A binder for the CMP domain of the human DNA-binding protein SATB2 faces a surface built largely from loops, where nonpolar side chains lie among charged groups and exposed backbone. The chemical problem is to cover this mixed surface without stripping water from polar groups and leaving them unpaired.

Target sequence: GLMIPVFCVVEQLDGSLEYDNREEHAEFVLVRKDVLFSQLVETALLALGYSHSSAAQAQGIIKLGRWNPLPLSYVTDAPDATVADMLQDVYHVVTLKIQLQS

Starting binder, 66 residues: MKEYEVSIKINGKLISKIIEVDDDIDEYLAQFLFRLLVINGILEFGISVDELLKEFLEEIKESKNQ

Structure prediction before any mutation:
Amino acid sequence: GLMIPVFCVVEQLDGSLEYDNREEHAEFVLVRKDVLFSQLVETALLALGYSHSSAAQAQGIIKLGRWNPLPLSYVTDAPDATVADMLQDVYHVVTLKIQLQS
Amino acid sequence: MKEYEVSIKINGKLISKIIEVDDDIDEYLAQFLFRLLVINGILEFGISVDELLKEFLEEIKESKNQ
């Protein structure tokens, strides 16, 4: 197994009352273990079919269990940390919330 | 038991602590959980990170067995 399943929920950031069904897309994405953690959001969005420009601008929030979520920029400062380094032991209780900029 | 220095930088301010954890907890997980606890406001009163990490890891293990 060279892949980790990451549960991703893609959300609209601006708080619009208008609801787009595709903006609430929730899906497991298989991510290679050696992907850099800093590239996780972009990698996941590209796998889900979003454009490169949307993927490059999106922000990620990680939710673990019942705890308040943490922006991905706070999870680690190590530029060489991989998805496996960060998520291998916890992926089954993690939700990656991806916030699209519009 | 392992000792790790864990830290988070928020608005240019570094919060740092040395914690002791069980041997099966690696530094990346310890750091991640520490930062989660800081964001949730738990560490402002000097609460034992080791005890909170043990509780949280037990919840994670229980969810695997469901």

All structures and outcomes here are predictions, with no binding measurements behind them. Each variant is compared with its parent, the best design so far. Edits always refer to the binder, which initially has no reliably predicted position on the target.

The first variant, Asp26→Pro/Ile39→Val/Ile42→Glu/Leu53→Met, is predicted to be tolerated, without gain. It alters two loop residues and one in each helix, but the docking stays uncertain and the parent is kept.

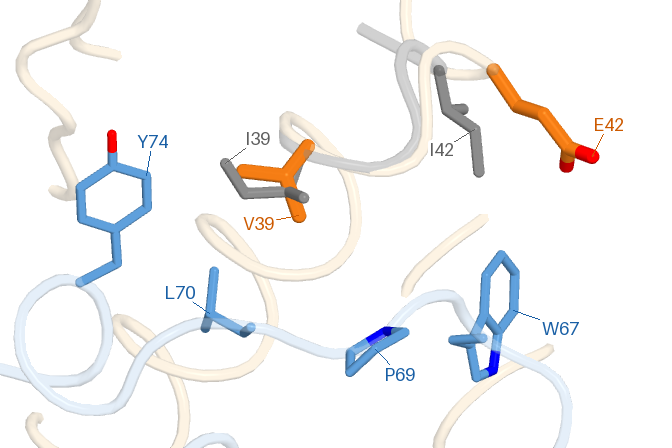
Binder edits Ile39→Val/Ile42→Glu, with old side chains in gray, new ones in orange, and target Trp67, Pro69, Leu70 and Tyr74 in blue. Only one of the repeated predictions is pictured each time, with dashes for its possible hydrogen bonds; a bond that most other predictions lack is treated as absent in the text.

Arg35→Tyr/Glu59→Asp is disfavored by the calculation. Helix 1 loses a positive charge and an acid in helix 2 is shortened, but there are no dependable contacts to explain the decline.

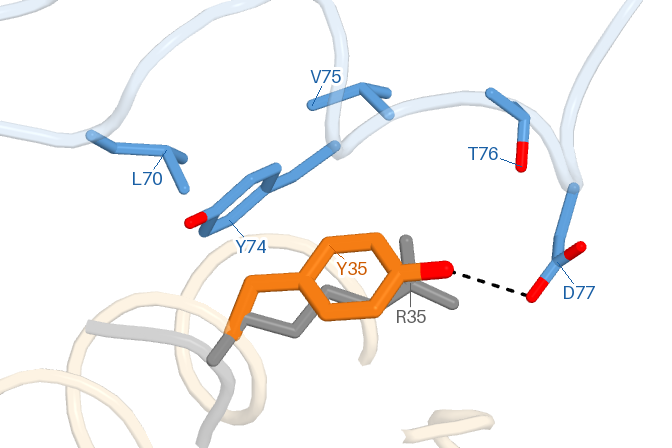
Arg35→Tyr beside target Tyr74, Val75 and Asp77.

Arg35→Asn/Ser63→Tyr leaves the modelled interaction about the same. A neutral amide in helix 1 and an aromatic ring in helix 2 do not settle the binder on the target.

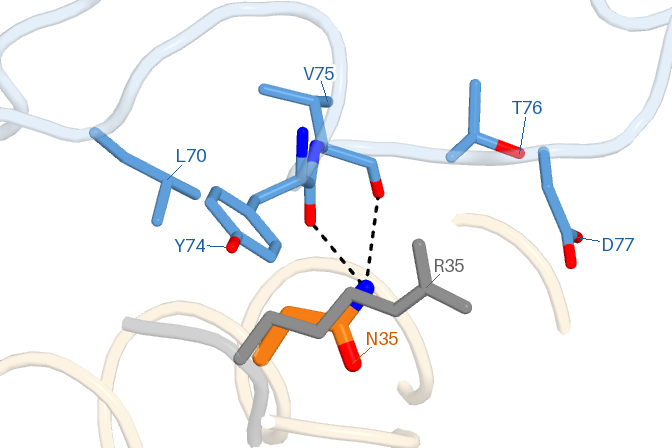
Arg35→Asn with target Tyr74, Val75 and Asp77.

Lys9→Ile/Phe32→Trp/Ser63→Ala is computed to be neutral. Strand 1 and helix 2 become less polar and helix 1 gains a larger ring, yet placement remains unresolved.

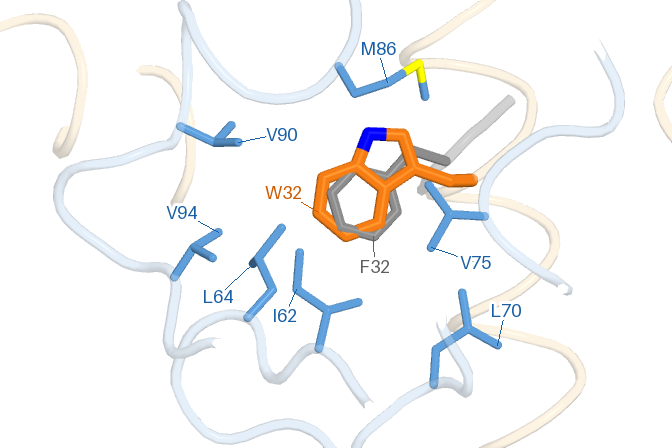
Phe32→Trp among target Ile62, Leu64, Val75 and Met86.

With Tyr28→Val/Phe56→Leu/Lys64→Asn, the modelled interaction gets weaker. All three helical side chains shrink, though without a trustworthy complex the cause is unclear.

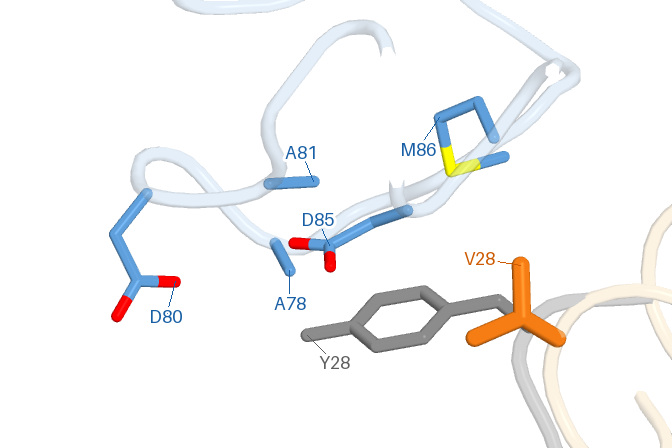
Tyr28→Val near target Ala81, Asp85 and Met86.

Ile8→Phe/Leu33→Tyr/Asn40→Ile is inferior by the score. Rings enter strand 1 and helix 1, and that helix loses a hydrogen-bonding amide. The docking is again too uncertain to interpret.

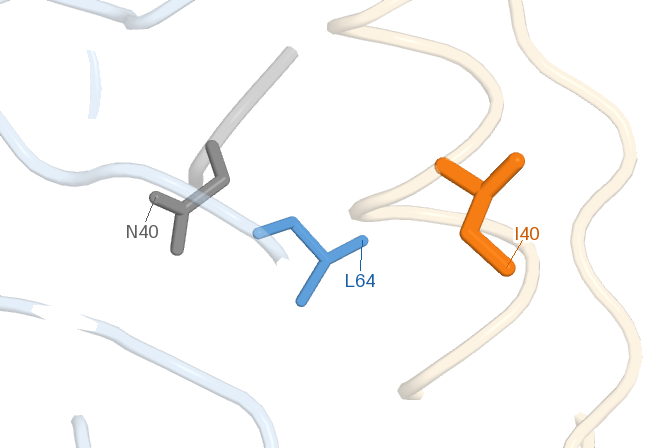
Asn40→Ile near target Leu64, with the old binder laid onto the new pose.

Tyr28→Ala/Val49→Thr/Phe56→Ile/Ser63→Ala is computed to be unfavorable. Each helix gives up an aromatic ring, and no definite interface emerges. The starting design is still the parent.

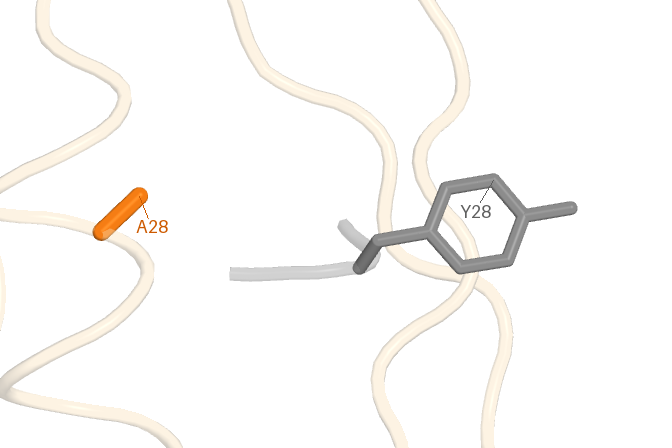
Tyr28→Ala, with the old binder superimposed on the new pose and no target residue close enough to draw.

With Asp26→Pro/Phe32→Trp/Phe56→Leu/Leu57→Ile, the modelled interaction gets much stronger, and this variant becomes the parent. Trp32 in helix 1 rests on a hydrophobic patch of target Ile62, Leu64, Val75, Met86 and Val90, and hydrogen-bonds to the Met86 backbone. Leu56 in helix 2 meets target Trp67. Loop residue Pro26 only grazes target Asp89, while Ile57 makes no lasting contact.

Burial of nonpolar surface plausibly supports this interface. However, the first three edits each appear in earlier variants that bring no gain, and the fourth is not tested alone, so the credit belongs to the combination.

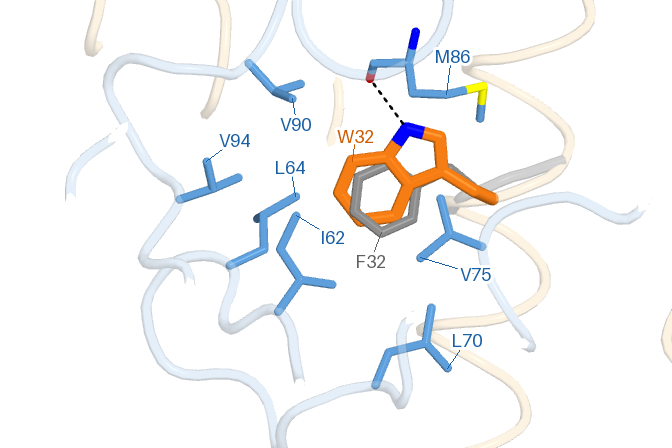
Phe32→Trp with target Ile62, Leu64, Val75, Met86 and Val90.

Phe45→Ser/Lys64→Arg is favored by the calculation and carried forward. In helix 2, Lys64 simply leans on target His92. Arg64 keeps that contact and adds a salt bridge to target Asp89 and a hydrogen bond to its backbone. Arginine's broad guanidinium group can serve several acceptors at once, which may explain the gain. Loop position 45 has no steady contact before or after, but an indirect contribution cannot be excluded.

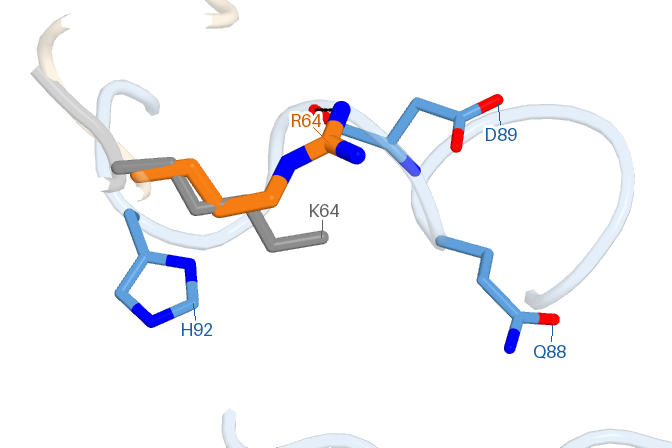
Lys64→Arg beside target Gln88, Asp89 and His92.

Tyr28→Leu/Trp32→Phe is predicted to be advantageous, and both helix 1 edits are kept. Leu28 retains the tyrosine's contacts with target Asp85 and Met86 but releases Ala78 and Ala81. Phe32 gives up the hydrogen bond and target Val90 while reaching Leu70, and binder Leu29 leaves target Asp89. The indole hydrogen bond thus appears dispensable. Smaller side chains may seat the helix more comfortably, although the contacts do not establish this.

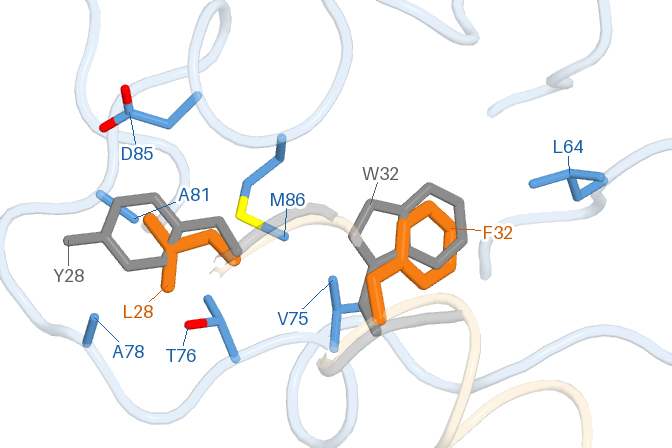
Tyr28→Leu/Trp32→Phe with target Leu64, Val75, Asp85 and Met86.

Asn11→Asp/Leu36→Val/Ile39→Val is superior by the score and becomes the parent. In helix 1, Val36 keeps target Trp67 but loses Leu64, and Val39 touches target Leu70 as isoleucine does. Loop position 11 stays out of the interface. Elsewhere, binder Leu29 regains target Asp89, and binder Phe32 loses target Leu70. These small exchanges offer no clear reason for the gain.

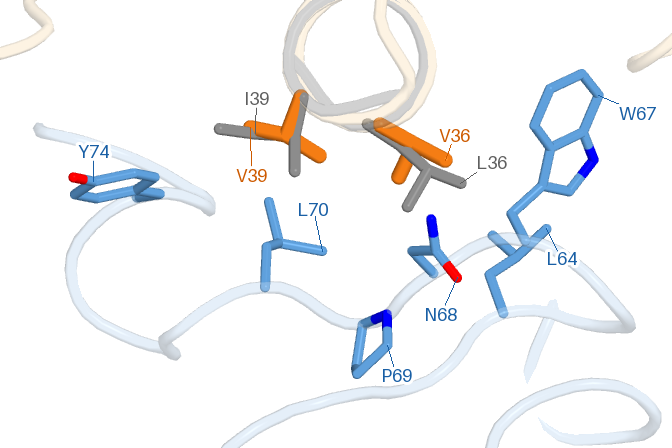
Leu36→Val/Ile39→Val near target Leu64, Trp67 and Leu70.

Arg35→Phe/Val39→Trp is predicted to be severely damaging. Phe35 lies against target Tyr74 and Val75, but cannot replace arginine's salt bridge to Asp77 or its hydrogen bond to the Tyr74 backbone. Trp39 spreads beyond target Leu70 to Asn68, Pro71 and Tyr74, and bonds to the Pro69 backbone. Despite some added packing elsewhere, binder Phe32, Leu56 and Glu59 lose target Leu64, Trp67 and Arg66, respectively. The bulky rings may shift the binder, buying local contact at the price of salt bridges.

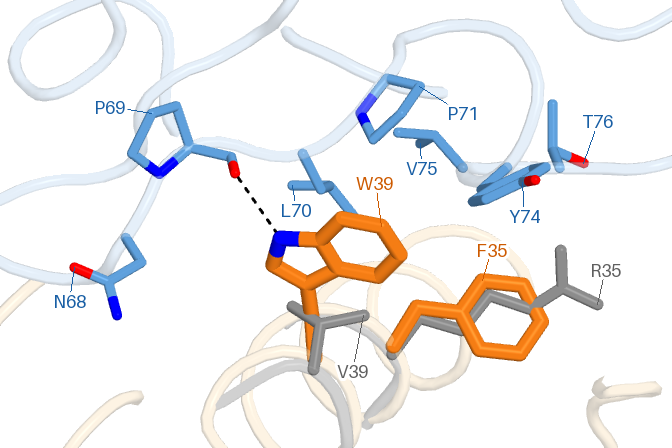
Arg35→Phe/Val39→Trp with target Pro69, Leu70, Tyr74 and Val75.

Leu33→Ile/Ile60→Arg is strongly disfavored by the calculation. Either residue at position 33 in helix 1 only brushes target Leu64. In helix 2, Arg60 abandons isoleucine's contact with target Val90 for His92 and Val93, with a hydrogen bond to the His92 backbone. Its neighbors lose their partners: Leu56 parts from target Trp67, Glu59 from Arg66, and Ser63 from His92. A long, charged residue at a nonpolar contact probably disturbs the seating of this helix, though the edit is not isolated.

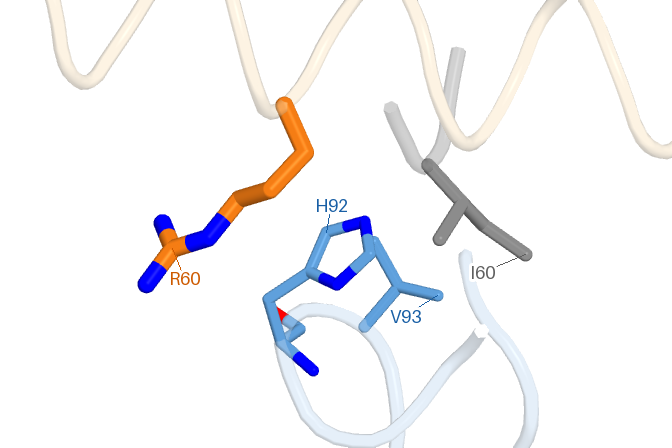
Ile60→Arg beside target His92 and Val93, with the old binder overlaid on the new pose.

Leu28→Asp/Ile42→Glu/Leu53→Met/Ile60→Val is predicted to be tolerated, with no advantage, so the parent stays. Asp28 still touches target Asp85 and Met86, but brings like charges together. Val60 keeps the backbone hydrogen bond to target His92 and loses Val90, which binder Phe32 picks up in place of Met86. Glu42 newly reaches target Trp67, binder Ile8 and Ile10 meet target Tyr74, and position 53 remains unengaged. Gains and losses may roughly cancel.

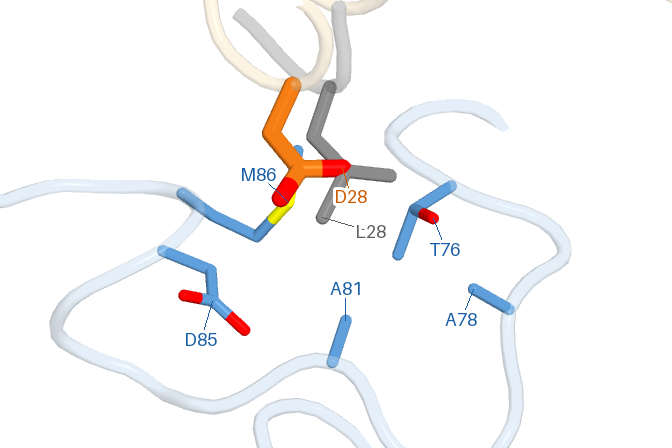
Leu28→Asp near target Ala81, Asp85 and Met86.

Arg35→Asn/Leu37→Ile/Val39→Trp/Asn40→Ser, all in helix 1, is computed to be unfavorable. Asn35 bonds to the backbone of target Tyr74 and Val75 but forfeits the Asp77 salt bridge. Ile37 preserves contact with target Trp67, whereas Ser40 loses it while remaining hydrogen-bonded to Asn68. Trp39 again reaches target Pro69, Pro71 and Tyr74, and binder Ser63 loses its bond to target His92. The extra aromatic surface seems not to repay these losses.

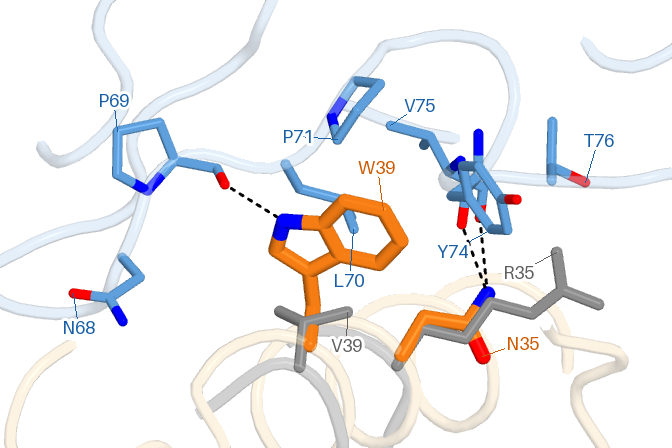
Arg35→Asn/Val39→Trp with target Pro69, Pro71, Tyr74 and Val75.

The best design is therefore the one produced by Asn11→Asp/Leu36→Val/Ile39→Val. It also inherits Pro26, Leu28, Ser45, Leu56, Ile57 and Arg64, with position 32 restored to phenylalanine. It is far superior to the start by the score, and its interface is predicted with confidence.

Final binder: MKEYEVSIKIDGKLISKIIEVDDDIPELLAQFLFRVLVVNGILESGISVDELLKELIEEIKESRNQ

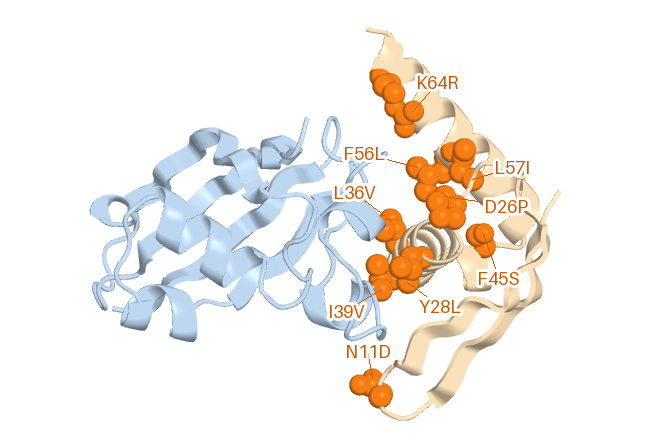
The final complex, with the target pale blue, the binder pale orange, and side chains that differ from the start as orange spheres.

For this target, the predictions favor two helices presenting a nonpolar center with polar partners around it. Binder Phe32 covers target Ile62, Leu64, Val75 and Met86. Modest aliphatic side chains complete the center: Val36, Leu37 and Leu56 against target Trp67, Val39 against Leu70, Ile60 against Val90, and the apparently more permissive Leu28 against Met86. Around them, binder Arg35, Glu59 and Arg64 pair with target Asp77, Arg66 and Asp89, while binder Asn40 and Ser63 hydrogen-bond to target Asn68 and His92. Judging from combined edits, the predictions favor avoiding arginine at binder position 60, and avoiding tryptophan at 39 together with loss of the positive charge at 35.